# Mutating a minibinder against a STAS domain-containing protein

The target is a STAS domain-containing protein from Gammaproteobacteria.

Target sequence: MAKNSKKNKSTAQDITIDCGDLLDISMVNEINQKLKESLSAGRDISINISNIERIDTAGAQMLCAFYQDAKSKKIKCEWTPPSGIFSKSIEQLGLSEHLEIPATS

Starting binder: NEEEEYDLDELLRLMEEAEDELDEEEEEEIMRLMREAWKNTFLNYFGLSDDEESEEISEFVERLARAPFEAQKKKVRQARERRR

The predicted pose of the binder on its target:
């Protein structure tokens, strides 16, 4: 009864969280729930920010909280290539370094 | 009466719309409000009430509130220099 190693062919792929096109006050609670659930799985996480068409400070602040939480739990978190709107907004807020998103030059 | 909560967008706008440069007391008040906005974000993220703020959250709040405050200060100062 001690042999359980054969099941669960690992889908050891990263968990992907899709932020969609709106990362603002209207969507922040829904996306926050997805992000918190992804950290509970303890797997590496990929955050899709490539389709963002609108972000406000509520969205940016929520991502910062998530990113700090992931770092505290030592969970690797990567960003997909950001949309131009995302990059600009984060750079204007001075948050690119904290989120480790490269500034566009 | 309950305390008013400013979101970060409102605070950045207040800095941009100020007619004169903010003095130290005004800057400290805005920074205090920014810490409050960031604190509320972290408390909401973790599902905590105001009474459950930890020292770890306070450290994140300070660092993350400071960055947009300083970035906005720079932006506003540069815009005022363009008006001469």
């Amino acid at each position: 009864m001690a042999k359980n190693s054969k099941k669960n062919k690992s889908t050891a792929q990263d968990i992907t969280i899709d932020c969609g096109d709106l990362l603002d006050i209207s969507m922040v609670n829904e996306i926050n729930q997805k992000l918190k659930e992804s950290l509970s799985a303890g797997r590496d996480i990929s955050i899709n920010i490539s389709n963002i068409e609108r972000i406000d400070t509520a969205g940016a602040q929520m991502l910062c909280a998530f990113y700090q939480d992931a770092k505290s739990k030592k969970i690797k978190c990567e960003w997909t290539p950001p949309s131009g709107i995302f990059s600009k907004s984060i750079e204007q807020l001075g948050l690119s370094e904290h989120l480790e998103i490269p500034a566009t030059s | 009466n309950e305390e008013e909560e400013y979101d970060l967008d409102e605070l950045l706008r207040l800095m941009e719309e100020a007619e004169d440069e903010l003095d130290e007391e005004e800057e400290e008040e805005i920074m205090r409000l920014m810490r409050e906005a960031w604190k509320n974000t972290f408390l909401n993220y973790f599902g905590l009430s105001d009474d459950e703020e930890s020292e770890e959250i306070s450290e994140f709040v300070e660092r993350l509130a400071r960055a947009p405050f300083e970035a906005q200060k720079k932006k506003v100062r540069q815009a005022r220099e363009r008006r001469r």

All structures and binding changes here are computed, and none has been confirmed by measurement.

## P68M

Q: Does P68M strengthen the binder's hold on the target?

A: Yes, predicted binding strengthens, and this variant becomes the parent for further mutations. Position 68, in the binder's third helix, rests against target L93 before and after. Flexible methionine may fit that leucine better, and removing proline may steady the helix.

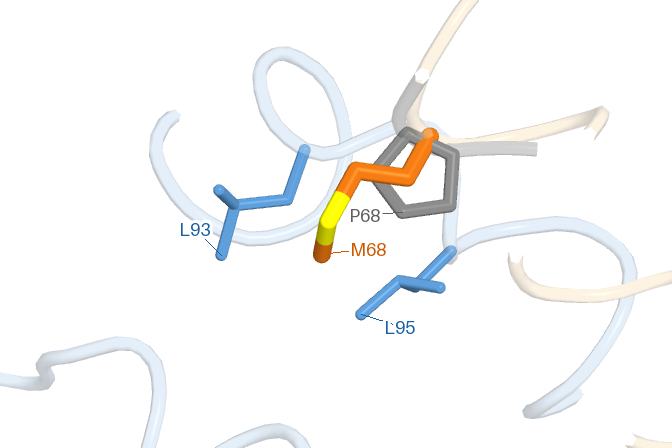
P68M near target L93 and L95, with the old side chain gray, the new one orange and target residues blue. Here and below, any dashes link polar atoms that lie close in one sampled model; the discussion ignores those that don't recur across predictions.

## D9N, F46S and E56M

Q: Do D9N, F46S and E56M hurt or help?

A: They hurt badly in the prediction, leaving no reliable bound structure. In the parent, D9 hydrogen-bonds to target T57 near the like-charged target D56, F46 lies against target D69, and E56 grazes target S72. Losing the F46 ring may matter, but no mutation is tested alone.

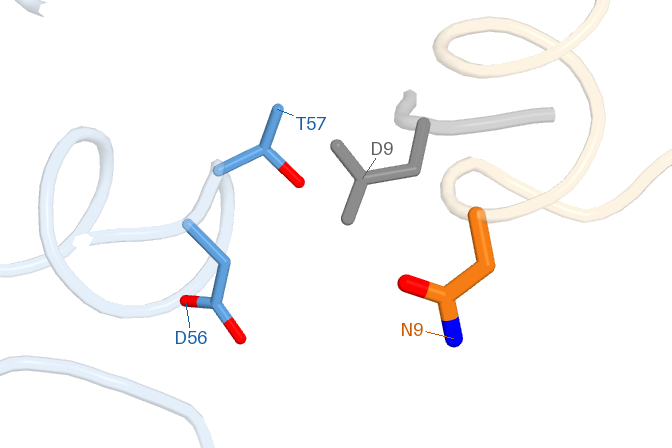
D9N beside target D56 and T57, with the variant laid onto the parent's pose.

## L8E, W38N and F60Q

Q: Are L8E, W38N and F60Q favourable together?

A: No, they are predicted to be strongly unfavourable. The new E8 and N38 hydrogen-bond to target Q61, and Q60 still meets target Q68. However, position 8 loses target T57, position 38 loses target C64 and L95, and binder M68 leaves target L93. Polar bonds seem a poor exchange for hydrophobic coverage.

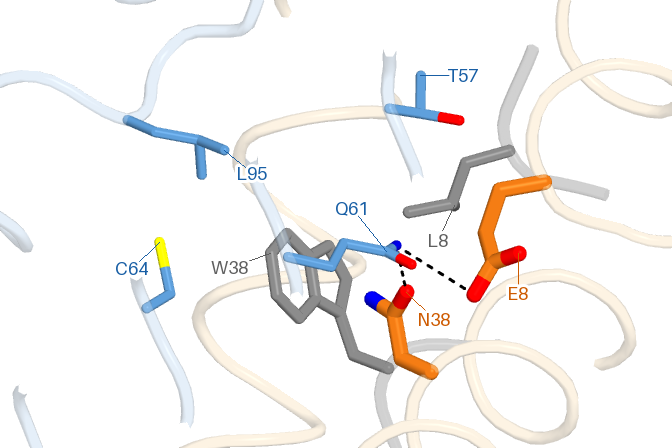
L8E and W38N with target T57, Q61, C64 and L95.

## F42A, F60Y and M68Y

Q: What do F42A, F60Y and M68Y do to affinity?

A: They leave predicted affinity about unchanged, so the parent stays. Alanine at 42 gives up target A65 and Q68. Meanwhile, binder Y60 adds target C64 and H98 and hydrogen-bonds to the target's A65 backbone, possibly compensating. Binder Y68 keeps target L93.

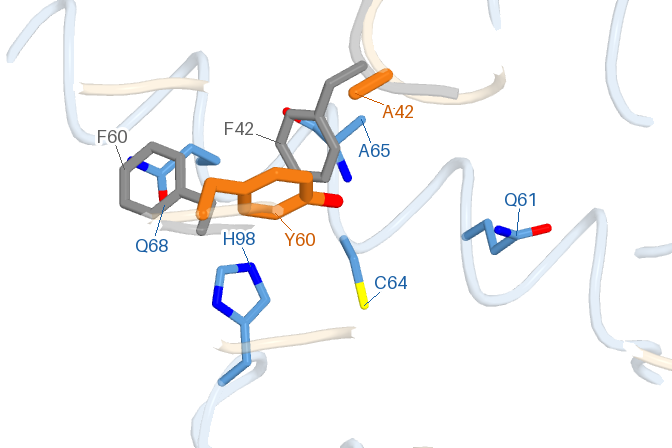
F60Y and F42A near target C64, A65, Q68 and H98.

## K75R

Q: Is K75R likely to gain or lose affinity?

A: Likely neither, and it is not kept. In helix 3, lysine only brushes target Q92. Arginine settles against it with the same charge, apparently adding little.

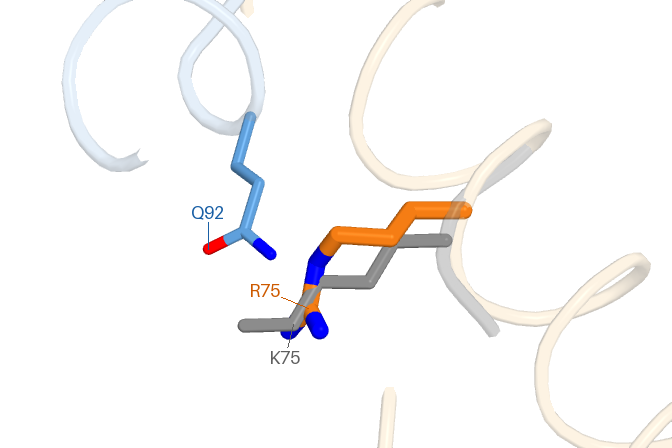
K75R beside target Q92.

## E27D

Q: Does E27D tighten binding?

A: No, modelled binding stays roughly where it was, as does the parent. Neither acidic side chain at this helix 2 position makes lasting contact with the target.

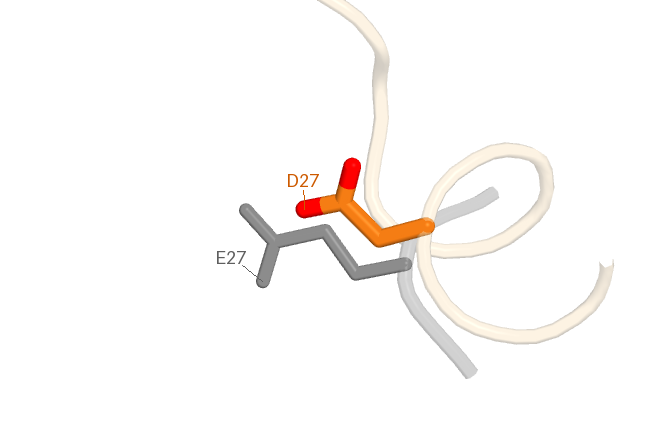
E27D, with no target residue close enough to draw.

## E2P, E53V and A67S

Q: Do E2P, E53V and A67S help or hurt?

A: They help in the prediction, and all three join the parent. In helix 3, A67 only skims target L93 and G94, whereas serine's hydroxyl hydrogen-bonds to target H98. That bond is a plausible cause, though loop positions 2 and 53, which stay clear of the target, could contribute indirectly.

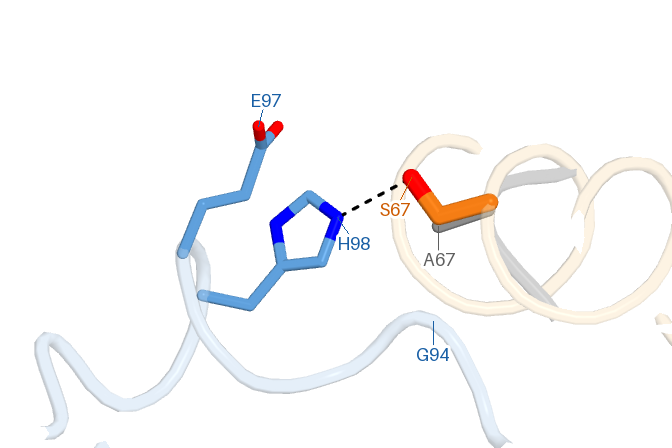
A67S near target G94, E97 and H98.

## D7N, F42A and Y45E

Q: Could you say whether D7N, F42A and Y45E are favourable?

A: They are computed to be very unfavourable, with no dependable docked arrangement. Binder D7 makes no lasting contact, but F42 covers target A65 and Q68. Binder Y45 spans target N32, K36, A65 and F66 and hydrogen-bonds to target D69. Glutamate would remove that ring and bring negative charge toward the aspartate. Since F42A was tolerated in different company, Y45E is the stronger suspect.

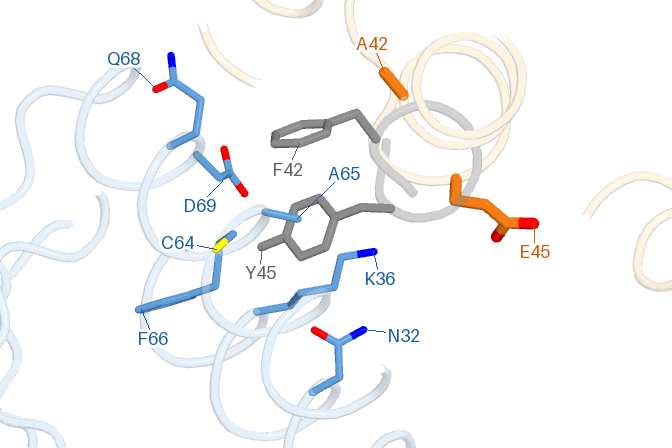
Y45E and F42A laid onto the parent's pose, near target K36, A65, F66, Q68 and D69.

## L8M

Q: What does L8M do to affinity?

A: Computed affinity hardly moves, and leucine stays. Both hydrophobic side chains reach from helix 1 to target T57 and Q61. Binder M68 also picks up target L95, without evident benefit.

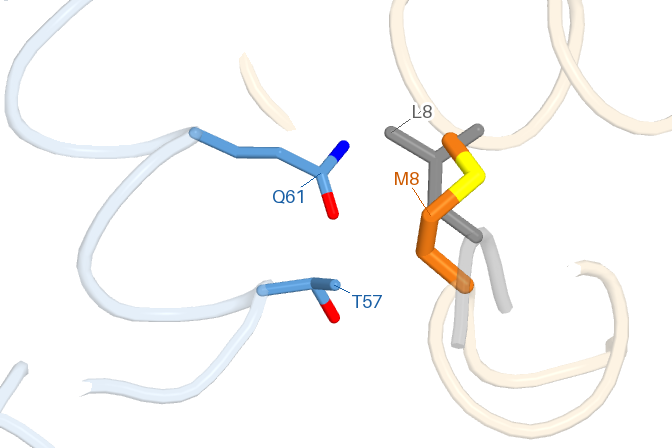
L8M against target T57 and Q61.

## D9A, A37Q and I57L

Q: Should D9A, A37Q and I57L gain or lose affinity?

A: They are expected to gain, and this variant becomes the parent. Alanine at 9 gives up a backbone hydrogen bond to target T57 but removes an acid near target D56, perhaps easing repulsion. Position 37 still grazes target Q61, position 57 remains off the interface, and binder F42 gains target C64. No single mutation can be credited.

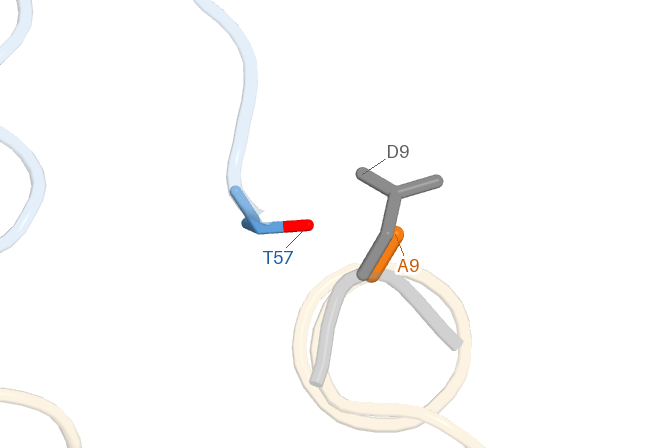
D9A beside target T57.

## Y45W, F46Y and R63L

Q: Do Y45W, F46Y and R63L strengthen the hold?

A: No, predicted binding is much the same, and none is kept. Binder W45 preserves tyrosine's contacts, including the hydrogen bond to target D69, and adds target N32. Binder Y46 still meets target D69, while L63 leans more fully on target H98. Exchanging one aromatic ring for another appears tolerable here.

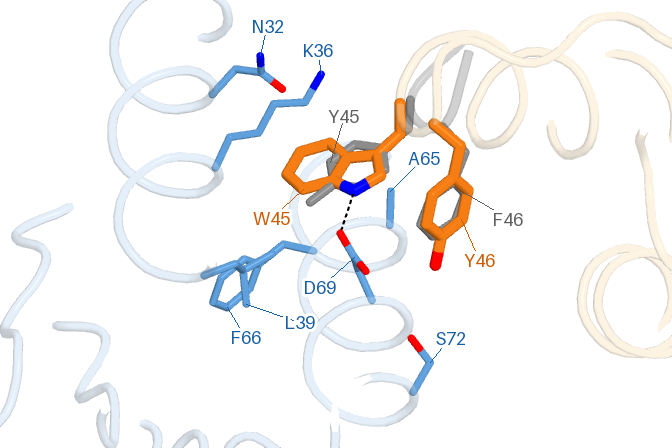
Y45W and F46Y near target N32, K36, A65, F66 and D69.

## A18K

Q: Does A18K hurt or help?

A: Neither, by prediction, so alanine stays. This binder loop position has no lasting contact with the target, even with the longer, positively charged lysine.

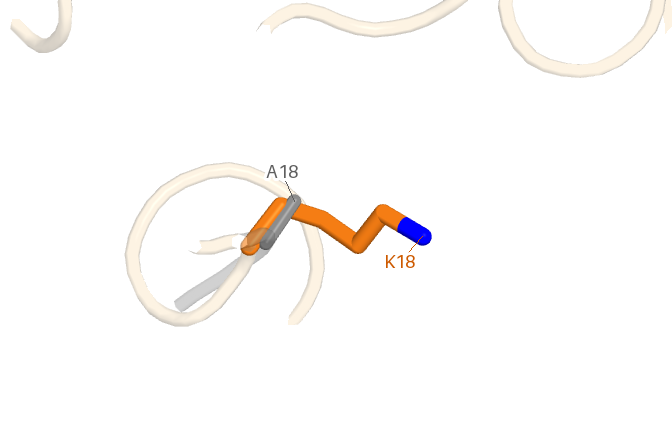
A18K, with no target residue within drawing range.

## L12F, W38Y and L64N

Q: Is combining L12F, W38Y and L64N favourable?

A: No, the modelled loss is large. Binder Y38 keeps target Q61 but loses C64 and L95, suggesting that the smaller ring cannot fill tryptophan's place. Binder N64 puts a polar group against target L95 and H98, and F12 only brushes target L93. Binder Y45 also loses its hydrogen bond to target D69, so the damage may be shared.

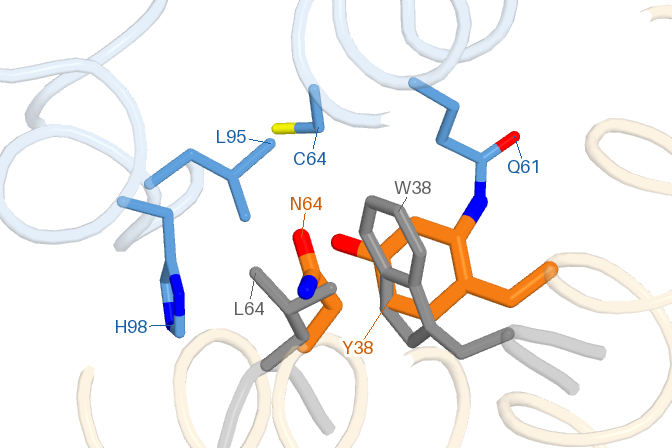
W38Y and L64N with target Q61, C64, L95 and H98.

## W38Q, Y45E and R63L

Q: What happens to affinity with W38Q, Y45E and R63L?

A: Predicted affinity falls sharply, and no trustworthy complex emerges. The variant removes the binder rings covering target Q61, C64 and L95 and target K36, A65, F66 and D69. Those losses probably matter more than R63L, near target H98, which appeared earlier in a neutral variant.

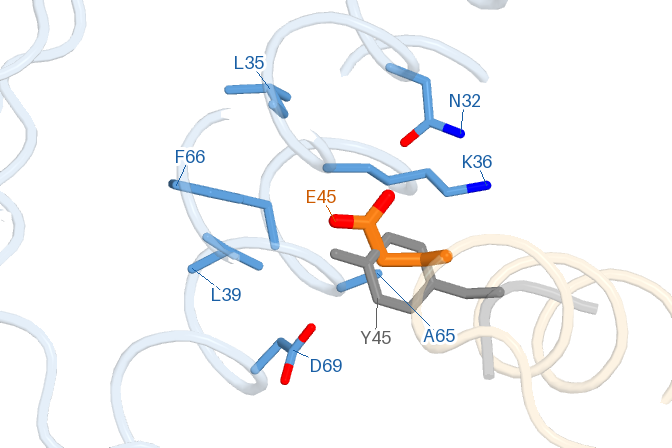
Y45E near target K36, A65, F66 and D69.

## K75R on the updated parent

Q: Is K75R likely to gain or lose affinity on this parent?

A: Likely neither, and lysine stays. Here it has no lasting target contact, while arginine again reaches target Q92. That contact seems to contribute little.

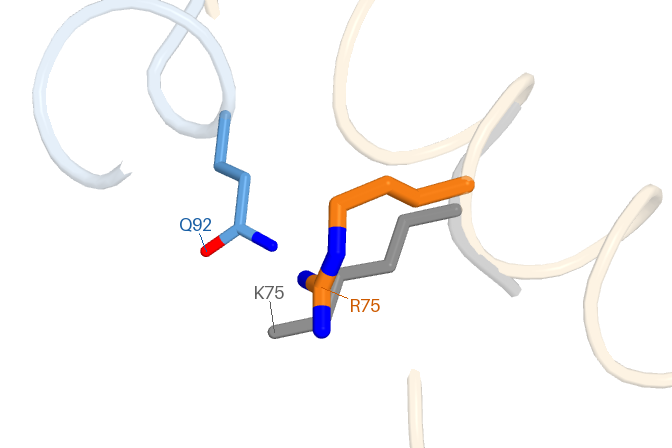
K75R next to target Q92.

## L12N, F42V and F46L

Q: Do L12N, F42V and F46L improve the binder's grip?

A: No, predicted binding gets weaker. Binder N12 loses light contacts with target T57 and L93. Binder V42 keeps target A65 but loses C64 and Q68, while L46 touches target A65 and D69. Hydrogen bonds also rearrange: binder Q37 replaces T41 as the partner of target Q61, and binder Y45 leaves target K36. Smaller side chains may let helix 2 shift.

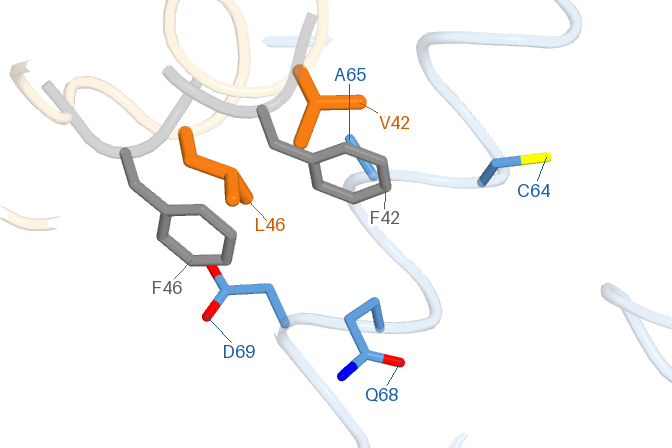
F42V and F46L with target C64, A65, Q68 and D69.

## L8K, L12M and M68R

Q: Do L8K, L12M and M68R help or hurt?

A: They hurt severely in the modelling, which finds no convincing bound position. In the parent, L8 meets target Q61, L12 skims target T57 and L93, and M68 rests on target L93. Putting charges at 8 and 68 probably disrupts this packing, though their separate effects are unknown.

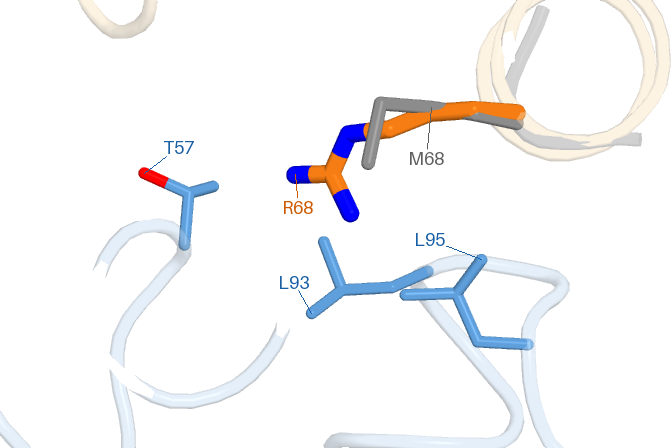
M68R laid onto the parent's pose, near target T57, L93 and L95.

## L12I, F46H and R63K

Q: Are L12I, F46H and R63K favourable?

A: They are predicted to be neutral and are not kept. Binder H46 retains a ring against target D69 and adds a hydrogen bond to target Q68, without clear benefit. The conservative I12 still grazes target T57 and L93, as K63 does target H98.

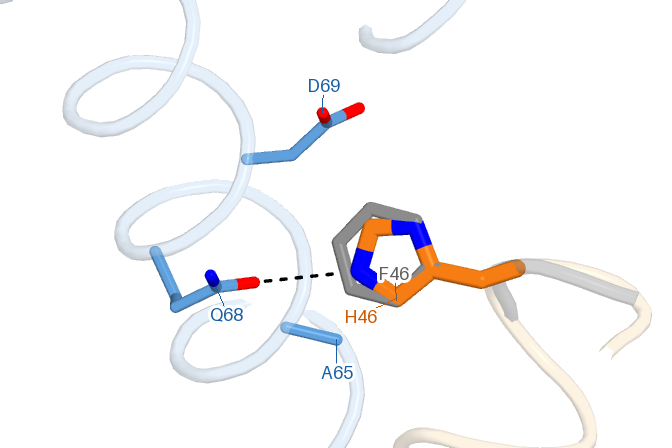
F46H with target A65, Q68 and D69.

## The resulting binder

The best design carries E2P, D9A, A37Q, E53V, I57L, A67S and P68M. It is predicted to bind far better than the starting binder, with a confidently modelled interface.

Final sequence: NPEEEYDLAELLRLMEEAEDELDEEEEEEIMRLMREQWKNTFLNYFGLSDDEVSEELSEFVERLARSMFEAQKKKVRQARERRR

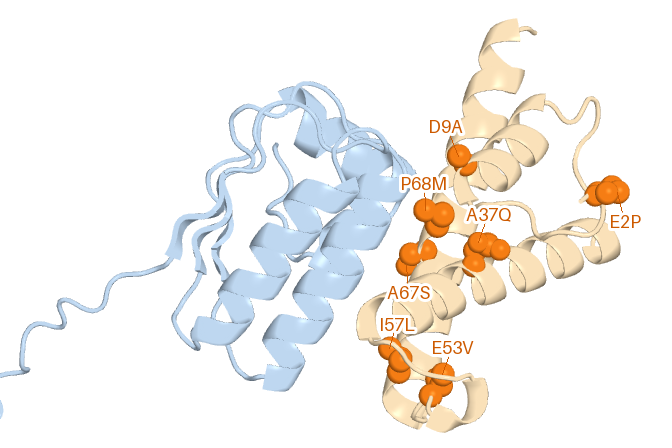
The whole final complex, with the target pale blue, the binder pale orange and side chains that differ from the start as orange spheres.

## What this target wants

The predictions favor large aromatic side chains on binder helix 2. W38 covers target Q61, C64 and L95, and every variant replacing it does much worse, though always with other mutations. Position 45 suits tyrosine or tryptophan, lying across target K36, A65 and F66 and hydrogen-bonding to D69. Binder T41 hydrogen-bonds to target Q61, with F42 and a ring at 46 extending the packing. Losing F42 is tolerated only in the variant where Y60 covers nearby surface.

Around this core, the predictions favor leucine or methionine at binder position 8 by target Q61, an aromatic at 60 by target Q68, and leucine at 64 by target H98. Methionine at 68, against target L93, is the only improvement isolated. Serine at 67, bonded to target H98, and alanine at 9, near target D56, each belong to an improving combination.

The predictions argue against charges at binder positions 8, 45 and 68, and against trading hydrophobic coverage for small polar side chains, even when new hydrogen bonds form.